The starting design is a 66-residue minibinder of three helices, modelled against a DUF559 domain-containing protein from Candidatus Methanoperedens nitroreducens. Every structure and binding outcome here comes from computation, with no experiment behind it.

Target: MSNLRKEFWFLSTLSLEGLLTKCENCGNWKEDDKPLCYDCWLKSKNIKKGIKTALTKDKPQIKYTYQNFREKHKEGLKVRTKHGLLVRSRIERTIAEFLTDNGIIVQYEPTLILDGQKLHPDFYIQAIGIYLEHWGSDEPDYIQNRRKKEDIYKKHNIKYISTEESDVDNIYDKLKIELSKYGINKTEWK

Starting design: SRKARKMKRAGRRLRRRLRDEPDPDPEETASAIFDAAVRRIGIGLLSEPPQELLNAFVEGYVEASQ

Predicted complex (target, then binder):
């Protein structure tokens, strides 16, 4: 209950800074420089029917965490994207920059809570409600951990797309293919 | 970026509005406020990665807590 009052003041403060306005379609808060709020934007897109709008309302147990740059250096966040996001590898930078340049907003390393266990997929693509994993190694120990993660995702019906080290030389083509399965098709990719 | 600068100002302003409330862990408080607002109203603050906007908001809130 205390957070509802703080959330009200947060949204009011964002409005005063010129970051939020009201959506003309539904009256909910939206970003100032967007025509629609996120929910109306999702409804207005010709996203293939395999993408359920309920994922934006399923309230996934995603938790955004503050990245203190000085502390995160010791945790392997070494690479900055051109948009200011800190990631763990050059390939993660490549993926994040491609998606963001093409208008596909991602959350990096969200906390996904499944039966009280915390997982950190590489990305969450909010517009289509799916995760993205880059499997960064073919080493046997890494593959064992990868398989455990894949089994957990399957057990919990977690929707995700993935790329792996063998995709790196063709990463953009792989991303385009995987995204098209979820209705993101662009006539011109940036 | 411009949005990140505005977000940092918002963090400072929110903390000043709440200065009468003790806040022993301002980083966690600010993170929770941001996360709850994103989850509740579905905005991504979408012209930049939400993580950059979160970081800017928390920095402003923590600065104003000192």
């Amino acid at each position: 209950m205390s957070n509802l009052r703080k959330e009200f003041w947060f949204l009011s403060t964002l409005s005063l800074e010129g970051l939020l306005t009201k959506c003309e379609n539904c009256g909910n808060w939206k970003e100032d420089d967007k025509p629609l709020c996120y929910d109306c934007w999702l409804k207005s897109k010709n996203i293939k029917k395999g993408i359920k709008t309920a994922l934006t309302k399923d309230k996934p147990q995603i938790k955004y965490t503050y990245q203190n740059f000085r502390e995160k250096h010791k945790e392997g966040l070494k690479v900055r994207t051109k948009h200011g996001l800190l990631v763990r590898s050059r390939i993660e930078r490549t993926i994040a920059e491609f998606l963001t340049d093409n208008g596909i907003i991602v959350q990096y390393e969200p906390t996904l809570i499944l039966d009280g266990q915390k997982l950190h997929p590489d990305f969450y693509i909010q517009a289509i409600g799916i995760y993205l994993e880059h499997w960064g190694s073919d080493e046997p120990d890494y593959i064992q951990n990868r398989r455990k993660k894949e089994d957990i995702y399957k057990k919990h019906n977690i929707k995700y797309i993935s790329t792996e080290e063998s995709d790196v030389d063709n990463i953009y083509d792989k991303l385009k293919i995987e995204l098209s399965k979820y209705g993101i098709n662009k006539t011109e990719w940036k | 970026s411009r949005k990140a600068r505005k977000m940092k100002r918002a963090g400072r302003r929110l903390r000043r509005r709440l200065r009468d409330e003790p806040d022993p862990d301002p980083e966690e408080t600010a993170s929770a406020i941001f996360d709850a607002a994103v989850r509740r109203i579905g905005i991504g603050l979408l012209s930049e990665p939400p993580q950059e906007l979160l970081n800017a908001f928390v920095e402003g809130y923590v600065e104003a807590s000192q």

The binder's M7, L14, I33, F34, A37 and F57 gather around the target's F10. Nearby, binder R9 and R13 form salt bridges with target E17, and binder E21 with target K6. The loop after helix 2 hydrogen-bonds through its backbone to target E31, while helices 2 and 3 lie against the target's Y64 and Y66.

Each round edits the baseline, the best design so far.

## Round 1: Positions 13 and 21

With R to Q at position 13 and E to R at position 21, is the binder expected to keep, gain or lose binding? It is likely to lose a great deal.

Binder R13 pairs with target E17, and binder E21 with target K6. The variant has no reliable placement, so its contacts are unknown. Plausibly, glutamine weakens the first pairing and arginine turns the second into repulsion.

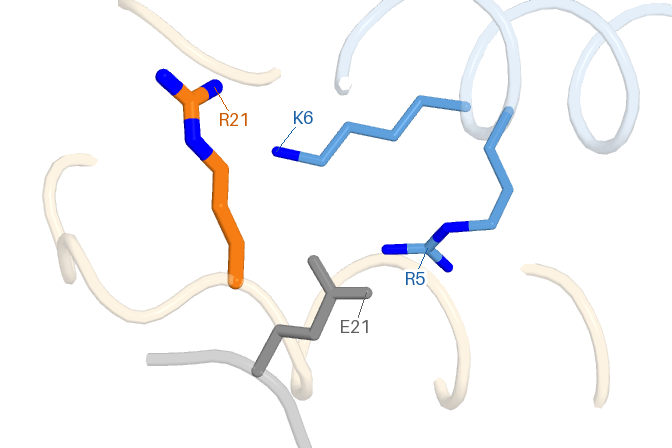
E to R at position 21, overlaid on the earlier pose near target R5 and K6, with the old side chain gray, the new one orange and target residues blue. The close-ups each come from a single predicted structure, whose polar contacts are dashed; the text counts only contacts that most of the models share.

## Round 2: Positions 33, 42 and 43

Do I to D at position 33, G to F at position 42 and I to W at position 43 improve affinity? No, predicted affinity drops sharply.

Binder I33 rests on target K6 and F10, while binder G42 and I43 only graze the target. The variant finds no dependable pose. A charge beside F10 or two bulky rings in the loop could each be responsible.

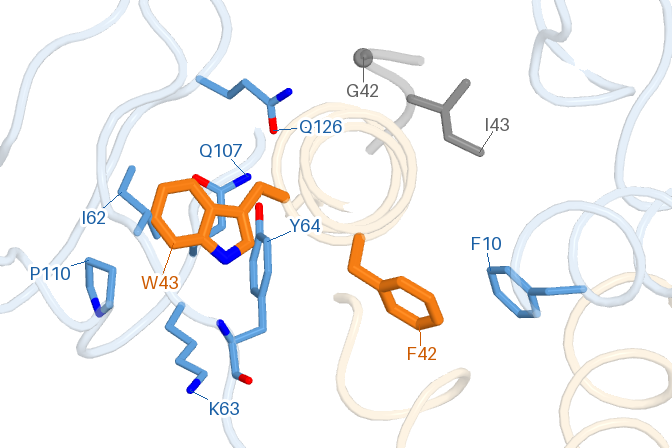
I to W at position 43 and G to F at position 42, overlaid on the earlier pose near target F10, Y64 and Q107.

## Round 3: Positions 27, 41 and 51

Do E to D at position 27, I to V at position 41 and Q to F at position 51 make a better binder? No, a poorer one is predicted.

The first two edits shorten side chains that touch the target's Y66 and its L11 and W29, respectively. The third removes the amide that hydrogen-bonds to the backbone of target T65. With the new pose uncertain, none can be singled out.

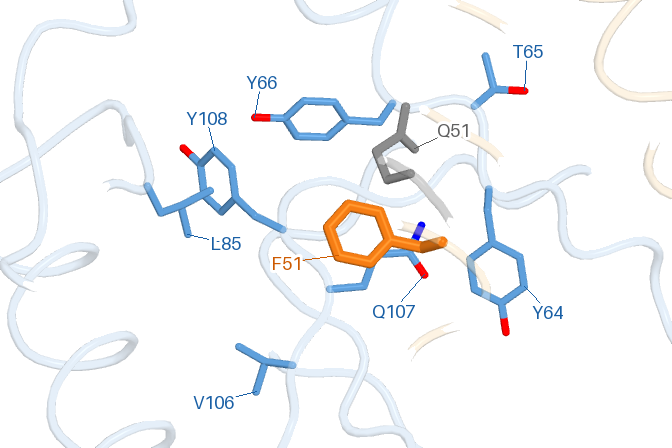
Q to F at position 51, with target Y64, T65, Y66 and L85.

## Round 4: Positions 33, 39 and 51

After I to Q at position 33, R to L at position 39 and Q to K at position 51, should binding hold, rise or fall? It is expected to fall steeply.

Binder R39 only brushes target Q61 and I62, so the likelier costs are a polar group beside target F10 and a changed partner for target T65. No trustworthy pose emerges to check this.

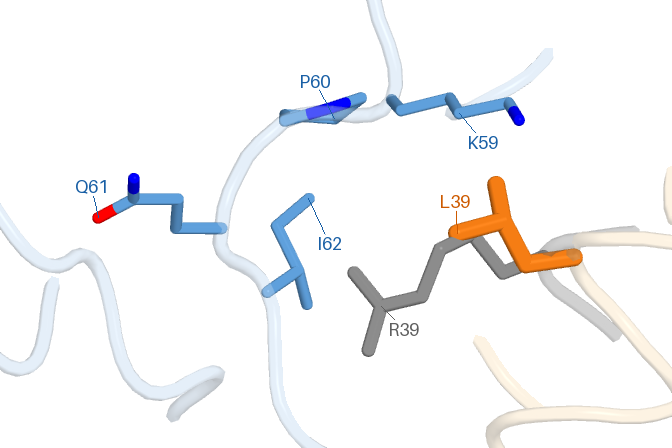
R to L at position 39, overlaid on the earlier pose near target K59, Q61 and I62.

## Round 5: Positions 6 and 45

Does affinity improve with K to R at position 6 and L to F at position 45? No, predicted affinity is about steady, and the baseline stays.

Arginine lies against target L19 just as lysine does. Binder F45 still touches target E31 but loses the backbone hydrogen bond, while binder S47 gains a hydrogen bond to E31. These shifts may roughly cancel.

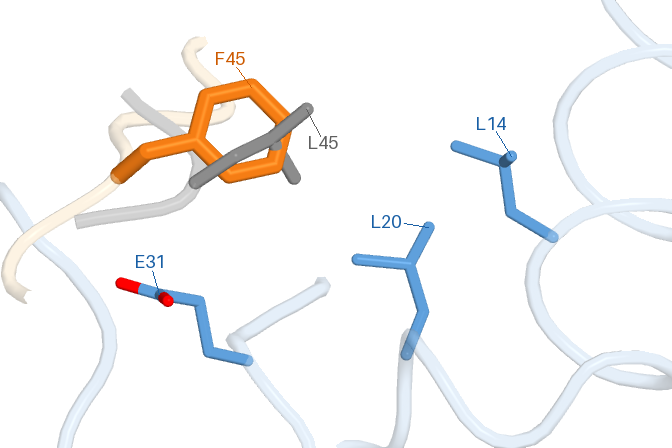
L to F at position 45, with target L14, L20 and E31.

## Round 6: Positions 33 and 45

Is the version with I to E at position 33 and L to Y at position 45 a better binder? No, it is predicted to be far poorer.

It has no convincing placement. Since a ring at position 45 is tolerated in round 5, suspicion falls on the charge replacing binder I33 beside target F10, although tyrosine's hydroxyl could also matter.

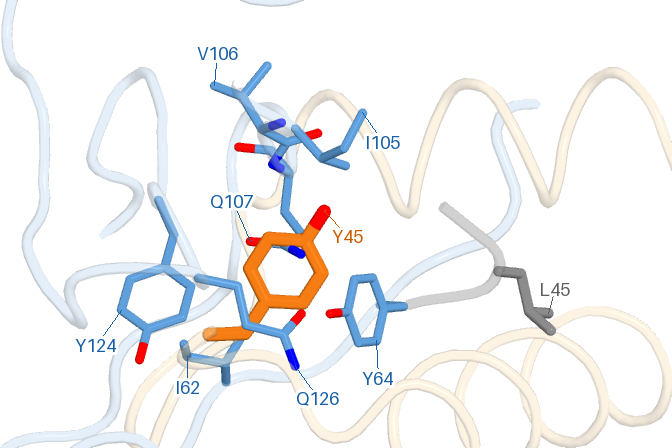
L to Y at position 45, overlaid on the earlier pose near target Y64, I105 and Q107.

## Round 7: Position 43

With I to L at position 43, is binding expected to stay level, grow or shrink? It is likely to grow, and this variant becomes the baseline.

Isoleucine only skims target L20, whereas leucine settles against target F10, L14 and E31. The two are equal in size, but leucine branches farther from the backbone, which probably lets it reach this largely hydrophobic patch.

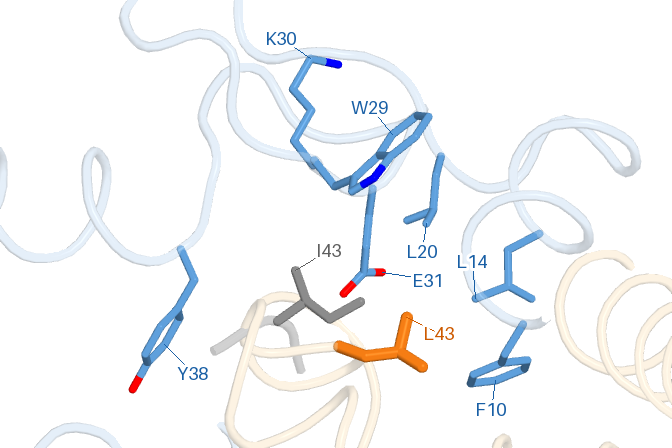
I to L at position 43, with target F10, L14, L20 and E31.

## Round 8: Position 36

Does A to M at position 36 raise affinity? No, predicted affinity drops.

Alanine sits against target E7. Methionine touches target N3 instead, and binder F34 loses contact with target F10. The longer side chain seems a poor fit at this polar edge.

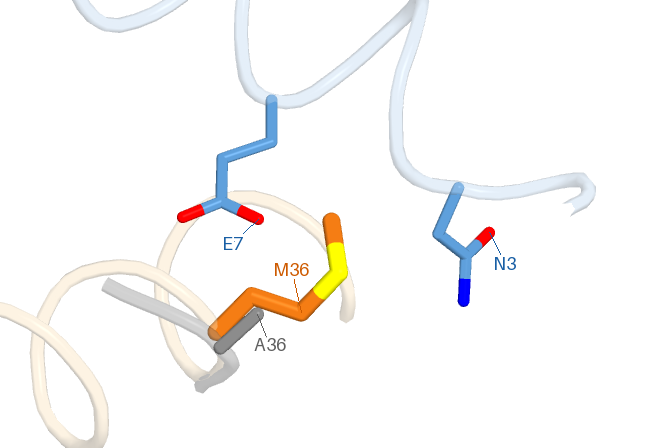
A to M at position 36, with target N3 and E7.

## Round 9: Positions 14 and 37

Do L to F at position 14 and A to G at position 37 give a better binder than the baseline? No, the prediction is for a poorer one.

Binder F14 keeps leucine's contacts with target W9 and F10 and adds K6, but binder L18 and I33 lose touch with that lysine. Glycine gives up alanine's snug contact with target F10 and may also loosen helix 2.

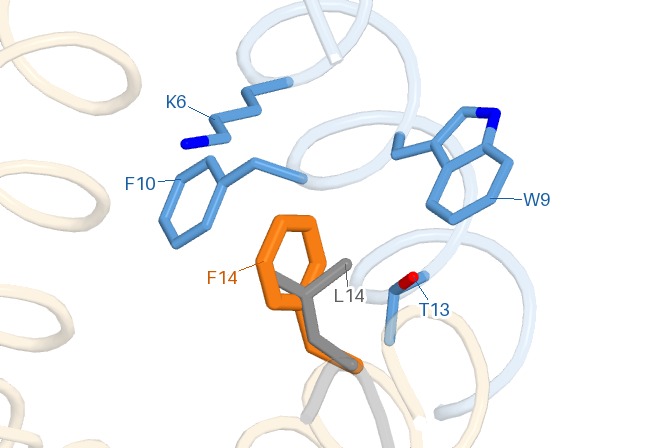
L to F at position 14, with target K6, W9, F10 and T13.

## Round 10: Positions 43 and 58

Given L to D at position 43 and V to Q at position 58, will binding be kept, gained or lost? A large loss is expected.

Binder L43 covers target F10 and L14, and binder V58 leans on target Y66. Both hydrophobic contacts are handed to polar side chains, which may explain why no credible pose is found.

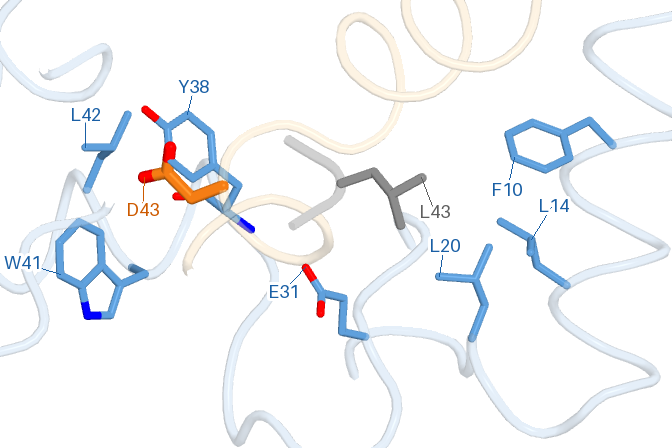
L to D at position 43, overlaid on the earlier pose near target F10, L14 and E31.

## Round 11: Positions 27 and 59

Do E to K at position 27 and E to K at position 59 improve affinity? No, modelled affinity falls a long way.

Binder E27 rests on target Y66, and binder E59 just reaches it. Neither lysine holds a stable contact, the binder shifts, and salt bridges to target E31 and K6 disappear. The double charge reversal appears to unsettle the whole arrangement.

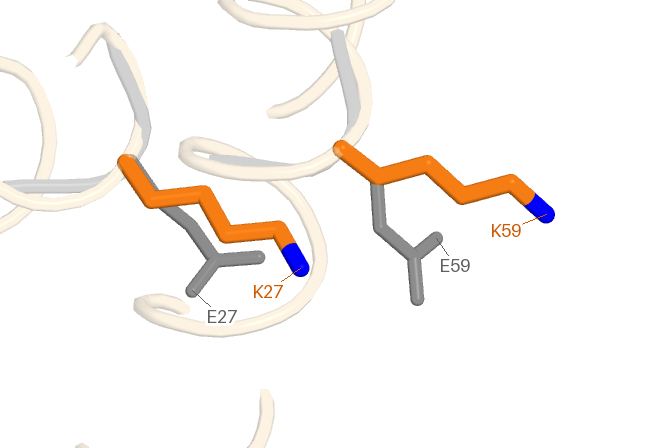
E to K at positions 27 and 59, with the old binder overlaid on the new pose and no target residue near enough to draw.

## Round 12: Position 7

Does M to V at position 7 make the better binder? No, it is predicted to be poorer.

Methionine stretches across target F10, L14 and L19. Valine only grazes the two leucines and misses F10, so this patch seems to need a longer hydrophobic side chain.

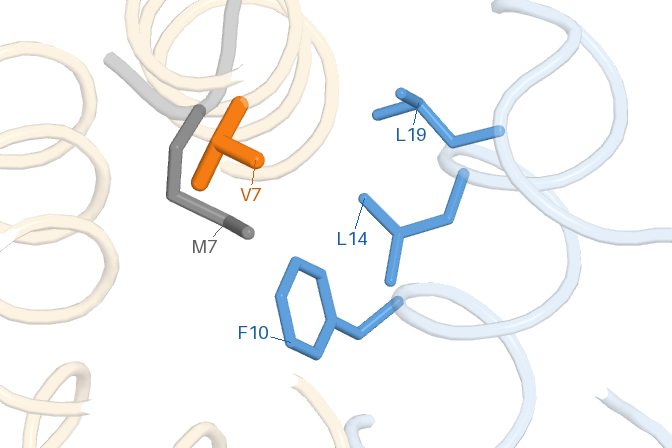
M to V at position 7, with target F10, L14 and L19.

## Round 13: Positions 33 and 38

With I to V at position 33 and V to W at position 38, should the binder keep, gain or lose binding? It is likely to lose heavily.

Binder V33 still meets target K6 and F10, and binder W38 still meets target Y64. Elsewhere, binder L14 leaves target F10 and binder R17 loses its hydrogen bond to target T13. Tryptophan's bulk may displace the helices, but the contacts do not explain so large a loss.

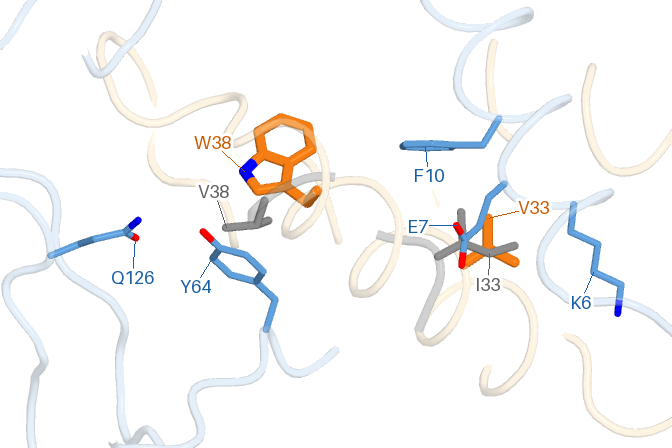
I to V at position 33 and V to W at position 38, with target K6, F10 and Y64.

## Round 14: Positions 35, 42 and 45

Is affinity improved by D to N at position 35, G to R at position 42 and L to F at position 45? No, predicted affinity drops.

Binder N35 adds a hydrogen bond to the backbone of target Y64, and binder R42 forms a salt bridge with target D39. However, binder F45 trades leucine's contacts with target Y38, I105 and Q126 for E31, and binder L43 loses target F10, L14 and E31. The loop's rearrangement may outweigh the gains.

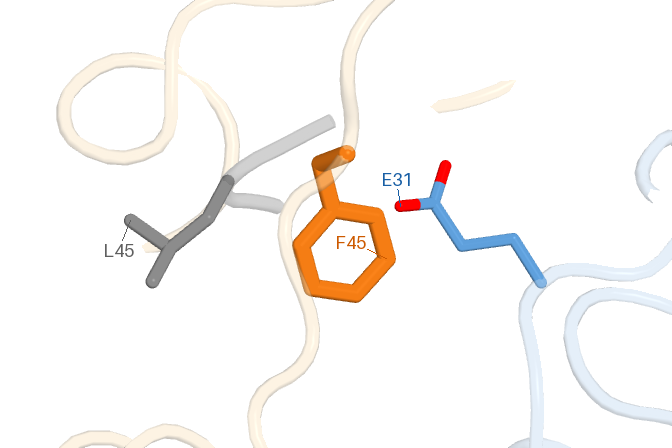
L to F at position 45 near target E31, with the old binder overlaid on the new pose.

## Round 15: Positions 14 and 43

Do L to F at position 14 and L to I at position 43 yield a better binder? No, a poorer one is expected.

Binder F14 again touches target K6, W9 and F10. Isoleucine retreats from target F10 and L14 and hardly reaches E31. This reverses round 7, which could account for the loss without implicating phenylalanine.

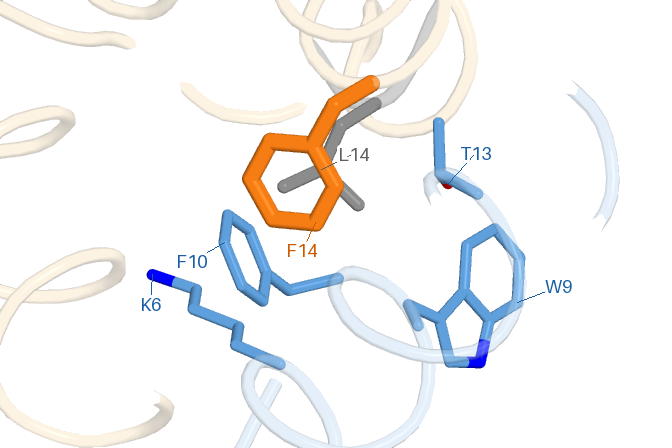
L to F at position 14, beside target K6, W9 and F10.

## Round 16: Position 44

After G to P at position 44, is binding expected to hold, rise or fall? It is likely to fall sharply.

Glycine's backbone hydrogen-bonds to target E31. Proline touches target Y38 instead, and binder L43 comes away from target F10 and L14. Proline has no backbone NH and restricts bending, so it probably spoils both the bond and the loop's shape.

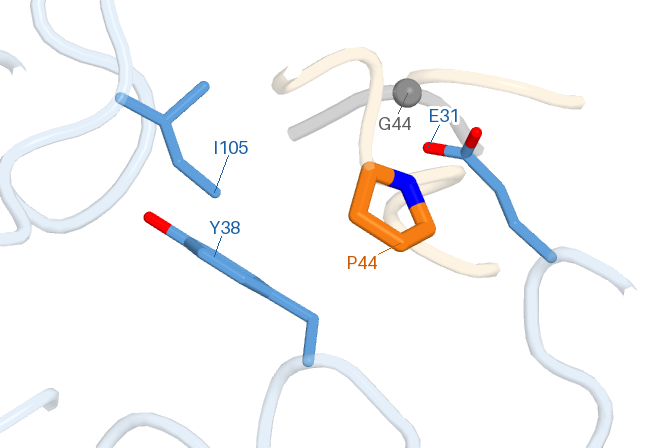
G to P at position 44, with target E31, Y38 and I105.

## Round 17: Positions 35 and 42

Do D to N at position 35 and G to R at position 42 improve affinity? Yes, predicted affinity improves, and both edits enter the baseline.

Binder D35 simply rests on target Y64, whereas asparagine hydrogen-bonds to its backbone and touches target K63. Binder R42 fills out glycine's faint contact with target Y38 and reaches target K59, despite their like charges. The two edits cannot be credited separately. Round 14 differs only by having F45, so that edit is unfavorable in this setting.

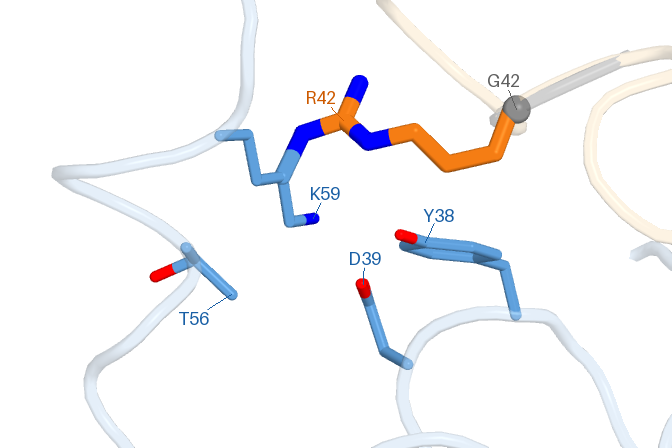
G to R at position 42 near target Y38, D39 and K59, with the old binder overlaid on the new pose.

## Round 18: Positions 14, 45 and 62

Is the version with L to F at position 14, L to F at position 45 and V to I at position 62 a better binder? Yes, it is predicted to be better, and all three edits are kept.

Binder V62 only skims target T111 and I113, while isoleucine nestles against both and Y66. Binder F14 retains target W9 and F10. Binder F45 leaves target Y38 and makes little contact, and binder L43 loses target F10. The extra packing at position 62 is a plausible source of the gain, but no variant isolates it.

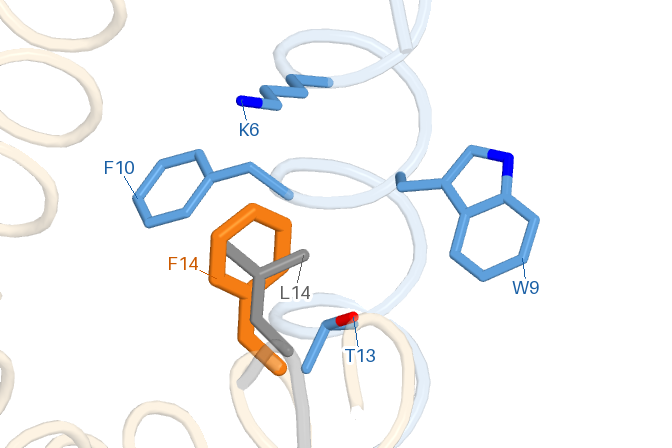
L to F at position 14, alongside target W9, F10 and T13.

## What the predictions favor

The best design comes from round 18 and carries F14, N35, R42, L43, F45 and I62. Its modelled interface is confident, and it is predicted to bind far better than the starting design.

Final design: SRKARKMKRAGRRFRRRLRDEPDPDPEETASAIFNAAVRRIRLGFLSEPPQELLNAFVEGYIEASQ

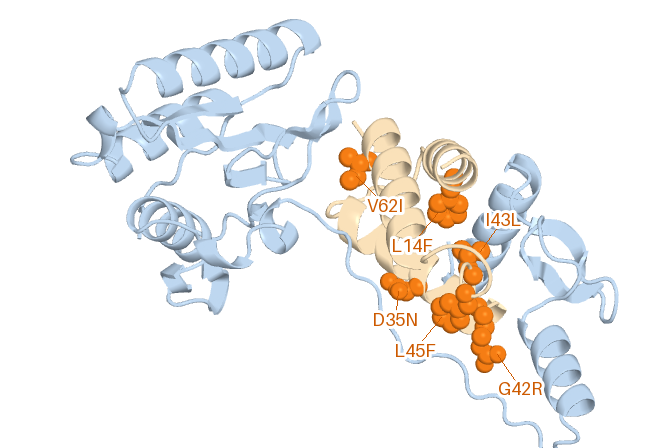
The whole final complex, with the target pale blue, the binder pale orange and side chains that differ from the start as orange spheres.

The predictions favor hydrophobic cover for the target's W9, F10, L14 and L19: a long side chain at binder position 7, leucine or phenylalanine at 14, isoleucine at 33 and alanine at 37. Leucine beats isoleucine at 43, although its contacts fade in the final model. The target's Y64 and Y66 are met by binder V38, L54, V58 and I62.

Around these patches, the favored design has matching polar partners. Binder R9 and R13 face target E17, E21 faces target K6, and R40 faces target E7. Binder E27 hydrogen-bonds to target N68 and T111, and binder E59 pairs with target K118. Amides at binder positions 35, 51 and 55 bond to the target's backbone, while binder R42 reaches target Y38 and D39 and binder G44 holds target E31.

The clearest things to avoid in the binder are proline at 44, valine at 7 and methionine at 36, each tested alone. Polar replacements at 33, 43 or 58, tryptophan at 38, and charge reversals at 21, 27 or 59 also look unfavorable, though only in combinations. Phenylalanine at 45 is no general preference, since its predicted effect appears to depend on the edits around it.